User: The site on my target, the Holliday junction branch migration subunit RuvA from Thermodesulfobacteriota, features a phenylalanine on a loop. How does my nanobody meet it?

Target: MLYQLKGIVKEINPPNKLILQTNECIFWEILIPFNLIEILKENFLEKETLFYVVPILRKNEYIEIYGFLDKEERELFIKLNTLSRIGPKLALNLLSIFSPETLRRIILDKRVQELSKVPGIGPKRAEKLYLELKSLFLKPSQKGIILPPEKEILLEEAKSCLMSLGFQSKEVEKVLYQVFEEKDSLDTLIKKALKEFSPKLKEETFKE

Starting nanobody: EVQLVESGGGLVQAGGSLRLSCVASGITISGSYMAWYRQPPGNERDWVATIIYDNTAYADSVKGRFTVSRDNAKNTLYLQMNSLEPEDTATYYCWDNYNKIWGQGTLVTVSS

Computed backbone of the complex, before any changes:
């Protein structure tokens, strides 16, 4: 999957497009958050710039490439597109107005009316949009618990380790959520999870 | 409520180095579009360097000599200035594009 492009910003086409040259023969049309237009015009025209990208097939006829300066924005954009009422253009507009951190805070703090800052979103659509976004942020691994970034990293490391041992992603997430305590180290968290999967394996490890 | 405070300026001989700091309060700078500008005596402010996420850009006059960076834990933007020339003499300002604010500036004087 096309993940990132590093190239020279050759053209900036308001409100939300640019042309990125990755070599002498290849020029990419990239759709970007509209807040980046002025930033890129000011200091990055004719400069080498790295974009995190998402190719999207539209109407089974053509590919649009969406681009972000921030990897976290790319990942949130992908998640937003999994929601039935949020298409790529609305997701791009959301990320043009709100950083991922700000959007998360808006949802957790129930600041529904701030979503009306997005072009084309009135008060009624803001309520519906909030419900869609709420479902994204309240996945089982985040059931109303606000975790510090370092603890989110810890949980992701533990998930990767357990999946490398052959456990399924959904089972791993469920078990990690069940056993996680804020003061756990990585080793402690993995041992707790393994005990839930196989108490006999835990006993054998202890003998060492 | 948002403030930018520059420091690290001073007198230095040509060929020397300085590191400027810009401490931000009231905002988190980890992903912010921030920049350094400089104002030579009697002249207008000139762009020096910009940083946004993983991307940096430099004015041609400082490219290869200056490096912009940030320390998210200290909420601080840096400008490392090497191989300084008398033409680098200016008041240096840090700029936050999202809040449209300037710092107060720090004077750098490069003597020959």
């Amino acid at each position: 999957m096309l993940y990132q492009l590093k190239g020279i910003v050759k053209e900036i086409n308001p409100p939300n497009k640019l042309i990125l040259q990755t070599n002498e023969c290849i020029f990419w049309e990239i759709l970007i958050p509209f807040n980046l237009i002025e930033i890129l015009k000011e200091n990055f025209l004719e400069k080498e710039t790295l974009f995190y990208v998402v190719p999207i097939l539209r109407k089974n006829e053509y590919i649009e490439i969406y681009g972000f300066l921030d990897k976290e924005e790319r990942e949130l954009f992908i998640k937003l597109n999994t929601l039935s009422r949020i298409g790529p253009k609305l997701a791009l507009n959301l990320l043009s107005i709100f950083s991922p951190e700000t959007l998360r805070r808006i949802i957790l703090d129930k600041r529904v009316q701030e979503l009306s800052k997005v072009p084309g979103i009135g008060p009624k659509r803001a309520e519906k949009l909030y419900l869609e976004l709420k479902s994204l942020f309240l996945k089982p691994s985040q059931k109303g618990i606000i975790l510090p970034p370092e603890k989110e990293i810890l949980l992701e490391e533990a998930k990767s380790c357990l999946m490398s041992l052959g456990f399924q992603s959904k089972e791993v997430e469920k078990v990690l959520y069940q056993v996680f305590e804020e003061k756990d180290s990585l080793d402690t968290l993995i041992k707790k999870a393994l005990k839930e999967f196989s108490p006999k394996l835990k006993e054998e490890t202890f003998k060492e | 409520e948002v403030q930018l405070v520059e420091s690290g300026g001073g007198l230095v001989q040509a060929g020397g180095s300085l590191r400027l700091s810009c401490v931000a309060s009231g905002i988190t700078i980890s992903g912010s579009y921030m920049a350094w500008y400089r104002q030579p005596p009697g002249n207008e402010r000139d762009w020096v360097a910009t940083i946004i996420y993983d991307n940096t850009a430099y004015a041609d006059s400082v490219k290869g000599r200056f490096t912009v960076s940030r320390d998210n834990a200290k909420n601080t933007l840096y400008l490392q200035m090497n191989s300084l020339e008398p033409e680098d003499t200016a008041t240096y300002y840090c700029w936050d594009n999202y809040n449209k604010i300037w710092g107060q500036g720090t004077l750098v004087t490069v003597s020959s």

Advisor: Numbering each chain sequentially, that is the target's F44, and the binder's T50, I52, N55 and A57 lie against it. Around it on the target are I39 in a helix, E42, N43, L69 and D70 in loops, and K47, L50 and Y52 in strands. All structures and outcomes here are model predictions, untested by experiment.

User: Would Y33K with I52L make the binder better?

Advisor: Probably, yes. In CDR1, Y33 touches the target's I39 and hydrogen-bonds to E42 and N43. K33 forms a salt bridge with E42 and hydrogen-bonds to N43 and the I39 backbone. In CDR2, L52 keeps isoleucine's contacts with the target's I39, F44 and L69. The charge pair may help, though neither edit is tried alone. This mutant becomes the running best.

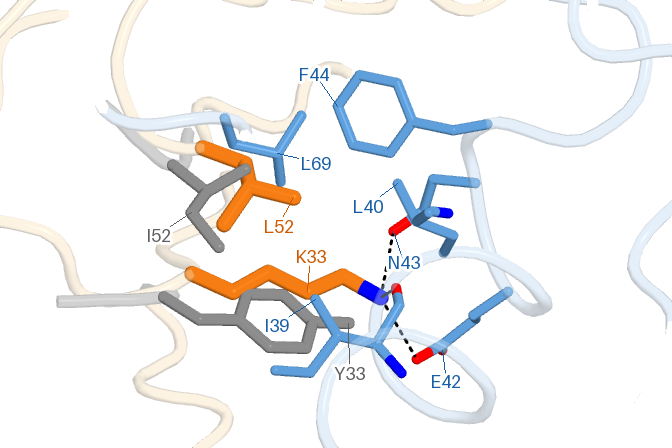
Y33K and I52L by the target's I39, E42, N43 and F44, with old side chains gray, new ones orange and target residues blue. Only one of the repeated predictions is pictured each time, with dashes for its possible hydrogen bonds; a bond that most other predictions lack is treated as absent in the text.

User: What is the expected effect of L52F with D54Y?

Advisor: They are expected to diminish binding sharply, and no reliable pose emerges. Phenylalanine may be too bulky for leucine's hydrophobic niche, while tyrosine may disrupt D54's hydrogen bond to the target's Y52. The running best stands.

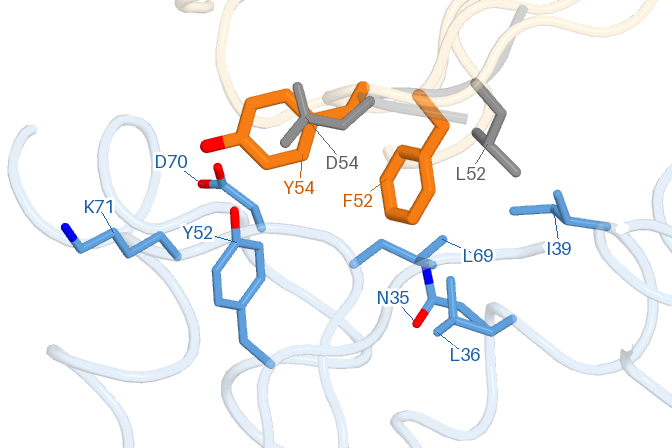
L52F and D54Y near the target's I39, Y52 and L69.

User: Would the K33Y, N97D mutant bind less well than the running best?

Advisor: Yes, far less well by prediction, with no dependable placement. Restoring Y33 gives up the salt bridge to the target's E42. N97 in CDR3 only grazes that glutamate, and aspartate there could repel it. Both edits are dropped.

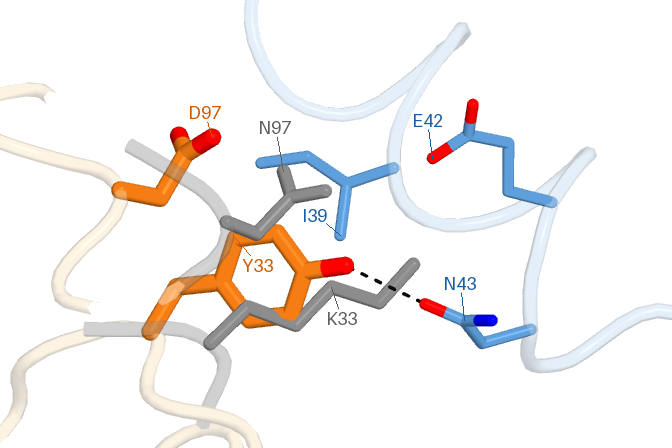
K33Y and N97D beside the target's I39, E42 and N43.

User: Is the L52R, T56M mutant a worse binder?

Advisor: Yes, it is predicted to be much worse, and its position is uncertain. Arginine would bring charge into a hydrophobic patch, a plausible cost. T56 in CDR2 hardly reaches the target's F44, so methionine's part is unclear. Neither stays.

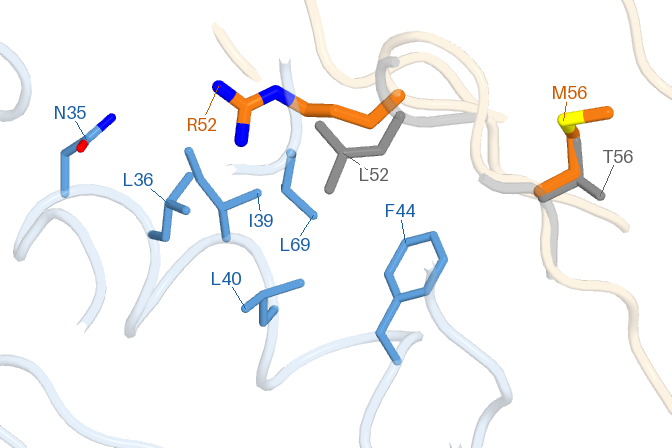
L52R and T56M laid onto the earlier pose, near the target's I39, F44 and L69.

User: Would binding improve with Y53K and D54E?

Advisor: Probably, yes. Like the tyrosine, K53 in CDR2 rests against the target's L69 and D70, but it adds a salt bridge to D70. The longer E54 keeps the hydrogen bond to the target's Y52 and now packs against it too. The binder's A57, Y58 and D60 also engage the target's K47, while K33 loses its bond to N43. Better charge pairing may explain the gain, and both edits join the running best.

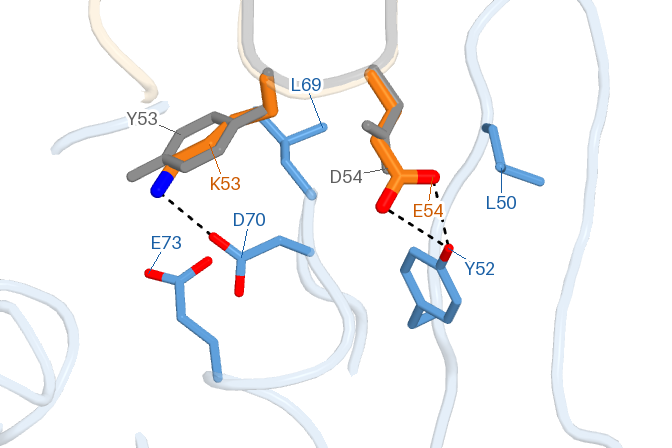
Y53K and D54E by the target's Y52, L69 and D70.

User: What should I expect from E54T with N55G?

Advisor: Much weaker predicted binding, with no convincing pose. Threonine may be too short to reach the target's Y52. N55 nestles against the target's F44, T49 and L50 and hydrogen-bonds to the L50 backbone; glycine has no side chain to offer and could loosen CDR2. Both are discarded.

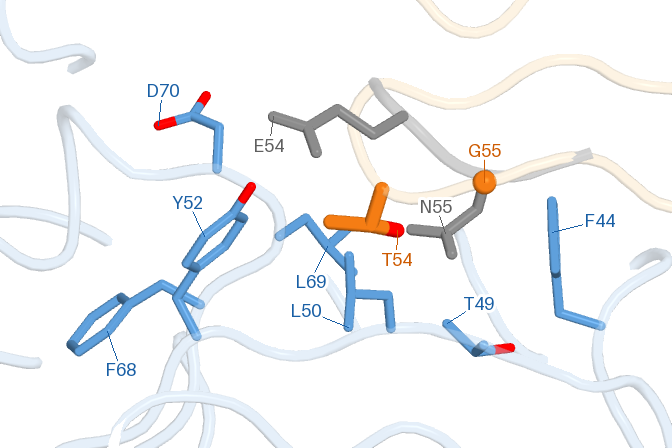
E54T and N55G laid onto the earlier pose, near the target's T49, L50 and Y52.

User: Would the L52N, Y58L mutant bind less well?

Advisor: Yes, far less well in the model, which cannot place it reliably. Asparagine is near leucine's size but polar, probably a poor partner for the target's F44 and L69. Y58 bonds to the target's K47 through backbone, so the contacts say little about its replacement. The running best holds.

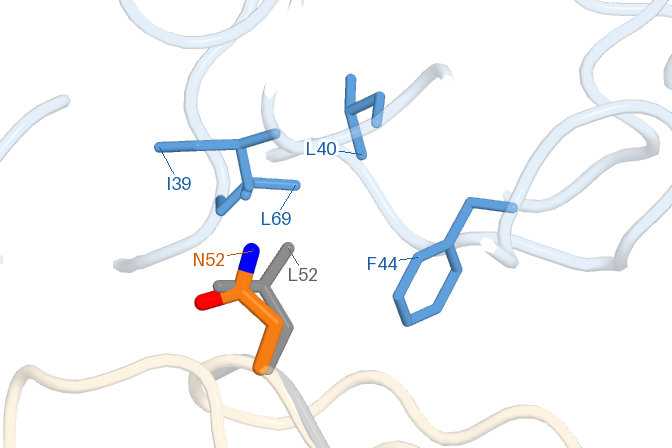
L52N laid onto the earlier pose, among the target's I39, F44 and L69.

User: Is the mutant with L52I and A57S worse than the running best?

Advisor: Yes, its computed binding is much worse. I52 touches the same target residues as leucine. A57 lies against the target's F44 and K47; serine keeps F44 and hydrogen-bonds to the N43 backbone, but loses K47. A polar group may suit this spot poorly, though the contacts hardly explain so large a drop. Neither is kept.

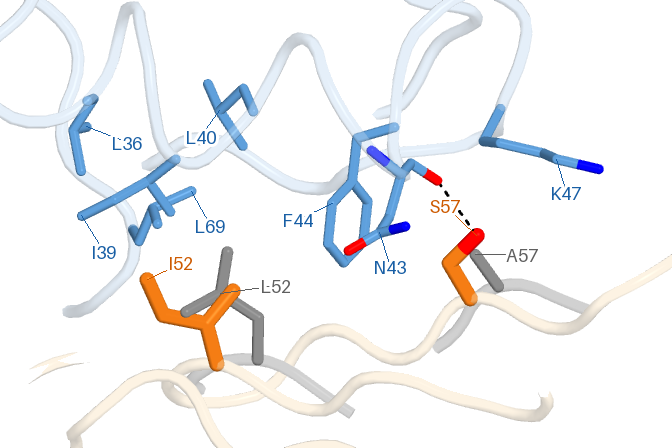
L52I and A57S near the target's N43, F44, K47 and L69.

User: Would A57V with N97Y make a better binder?

Advisor: Probably, yes. V57 retains the target's F44 and K47 and also reaches N43. Where N97 only brushes the target's E42, Y97 packs against both E42 and I39. The binder's Y98 also meets I39, although N55 leaves F44. The larger side chains seem to fill out the interface, and the pair enters the running best.

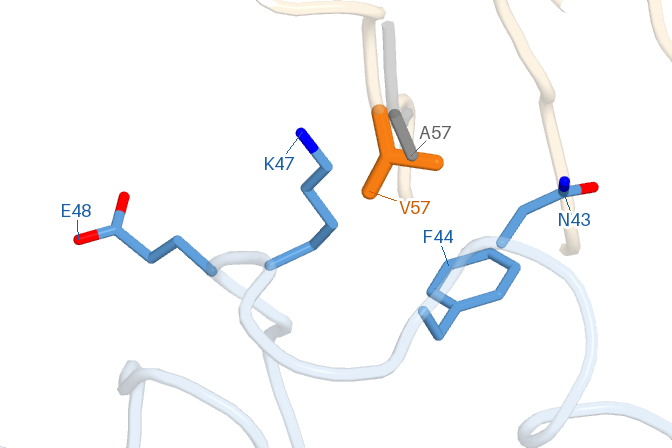
A57V beside the target's N43, F44 and K47.

User: How are L52I and K53R expected to affect binding?

Advisor: They are expected to weaken it greatly, leaving no trustworthy pose. Both are conservative, but isoleucine branches closer to the backbone, and arginine's broad tip may fit the target's D70 differently. The cause is unresolved, and both are dropped.

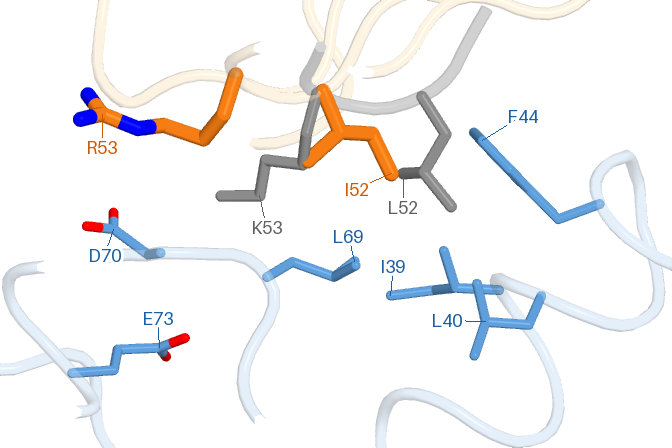
L52I and K53R by the target's F44, L69 and D70.

User: Would the K33M, V57Y mutant bind less well?

Advisor: Yes, far less well, the model suggests, and it finds no settled pose. Methionine has roughly lysine's shape but no charge for the target's E42. Tyrosine may overcrowd valine's place against the target's N43, F44 and K47. The running best is unchanged.

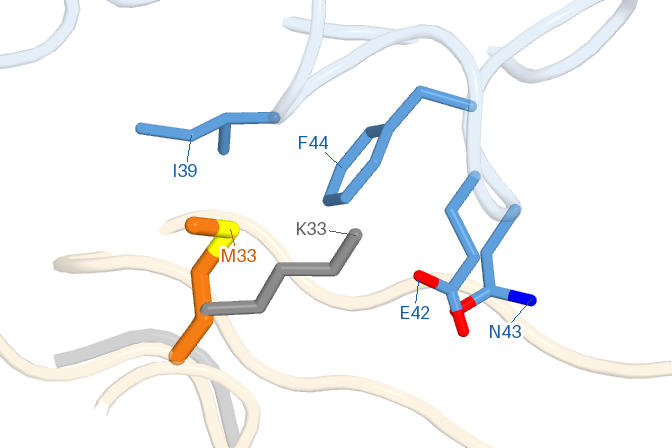
K33M laid onto the earlier pose, near the target's I39, E42 and N43.

User: Is the L52K, N55P mutant worse at binding?

Advisor: Yes, much worse in prediction, without a credible pose. Lysine would put charge against the target's F44 and L69. Proline cannot donate a hydrogen bond to the target's L50 backbone and may distort CDR2. Neither carries forward.

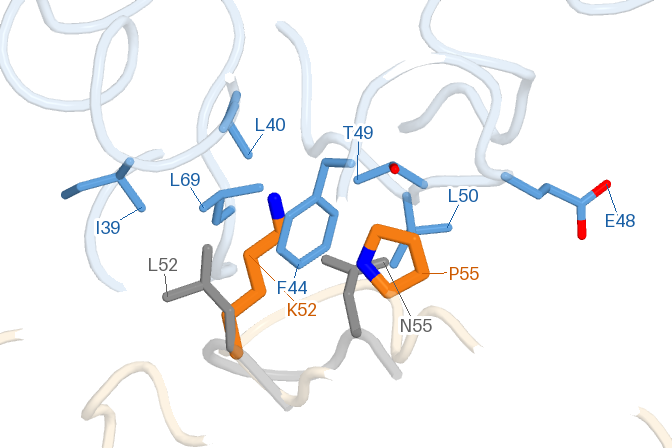
L52K and N55P laid onto the earlier pose, by the target's F44, L50 and L69.

User: Would binding improve with K33R and Y97W?

Advisor: Probably not; it looks far worse. R33 keeps the salt bridge to the target's E42 and bonds to N43, but loses lysine's hydrogen bonds to the I39 and E42 backbone. W97 touches I39 but no longer E42. The binder's Y37 also loses a hydrogen bond to E42, and Y98 leaves I39. Extra bulk may upset this cluster, so K33 and Y97 stay.

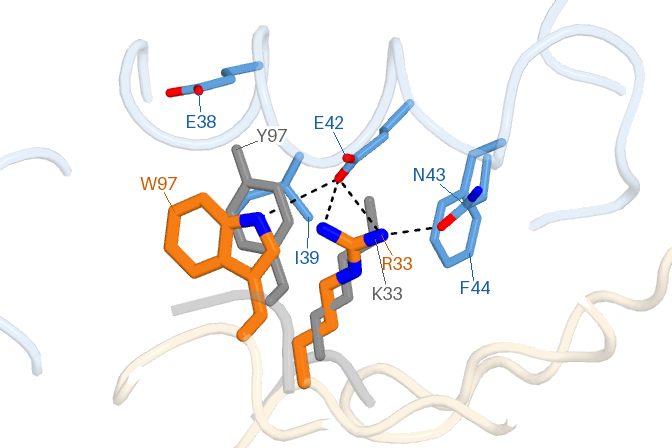
K33R and Y97W near the target's I39, E42 and N43.

User: What is the expected effect of L52I with Y58H?

Advisor: A large loss of predicted binding. I52 touches the target's I39 as well as F44 and L69, but H58 only skims K47, without the backbone hydrogen bond. The binder's K33 and Y37 each lose a hydrogen bond to E42, and N55 packs less, hinting at a shifted fit. Both edits are discarded.

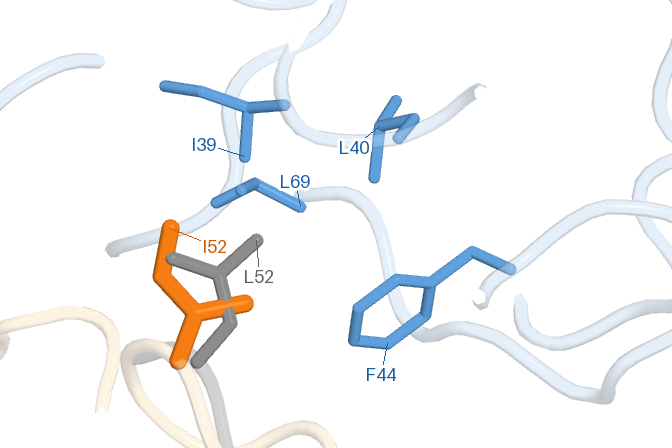
L52I among the target's I39, F44 and L69.

User: Would the L52Y, N55Y mutant bind less well?

Advisor: Yes, far less well by prediction, with no reliable pose. The rings may crowd leucine's niche by the target's F44 and asparagine's approach to the L50 backbone. Neither is kept.

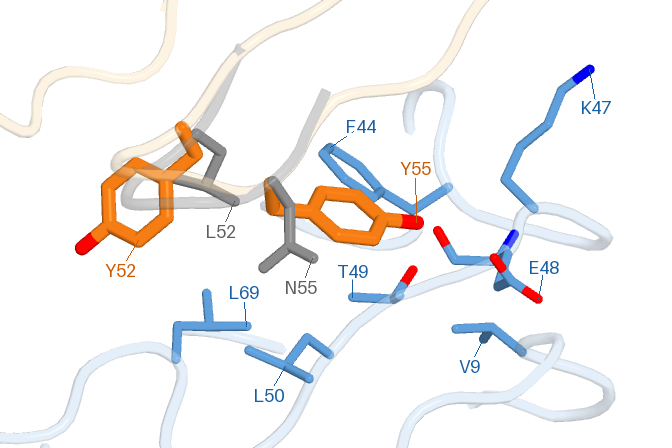
L52Y and N55Y laid onto the earlier pose, near the target's F44, L50 and L69.

User: Which design is best overall?

Advisor: The one carrying Y33K, I52L, Y53K, D54E, A57V and N97Y. It is predicted to bind far better than the start, with a confidently modelled interface.

Final nanobody: EVQLVESGGGLVQAGGSLRLSCVASGITISGSKMAWYRQPPGNERDWVATILKENTVYADSVKGRFTVSRDNAKNTLYLQMNSLEPEDTATYYCWDYYNKIWGQGTLVTVSS

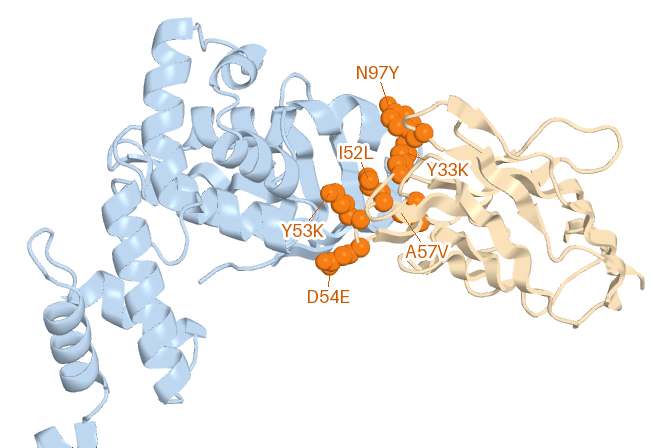
The final complex, with the target pale blue, the binder pale orange and side chains that differ from the start as orange spheres.

User: So what does this target want from a binder?

Advisor: The predictions favor modest hydrophobic side chains around the target's F44, with leucine at binder position 52 and valine at 57. They favor lysines at 33 and 53 facing the target's E42 and D70, glutamate at 54 for its Y52, asparagine at 55 for its L50 backbone, and tyrosine at 97 over its I39. The binder's T50 holds the target's N43, while Y58 and D60 hold K47.

They disfavor aromatic, polar or charged residues at 52, and even isoleucine there, along with replacing K33, N55 or Y58. Since every edit comes paired, these preferences are inferences about combinations.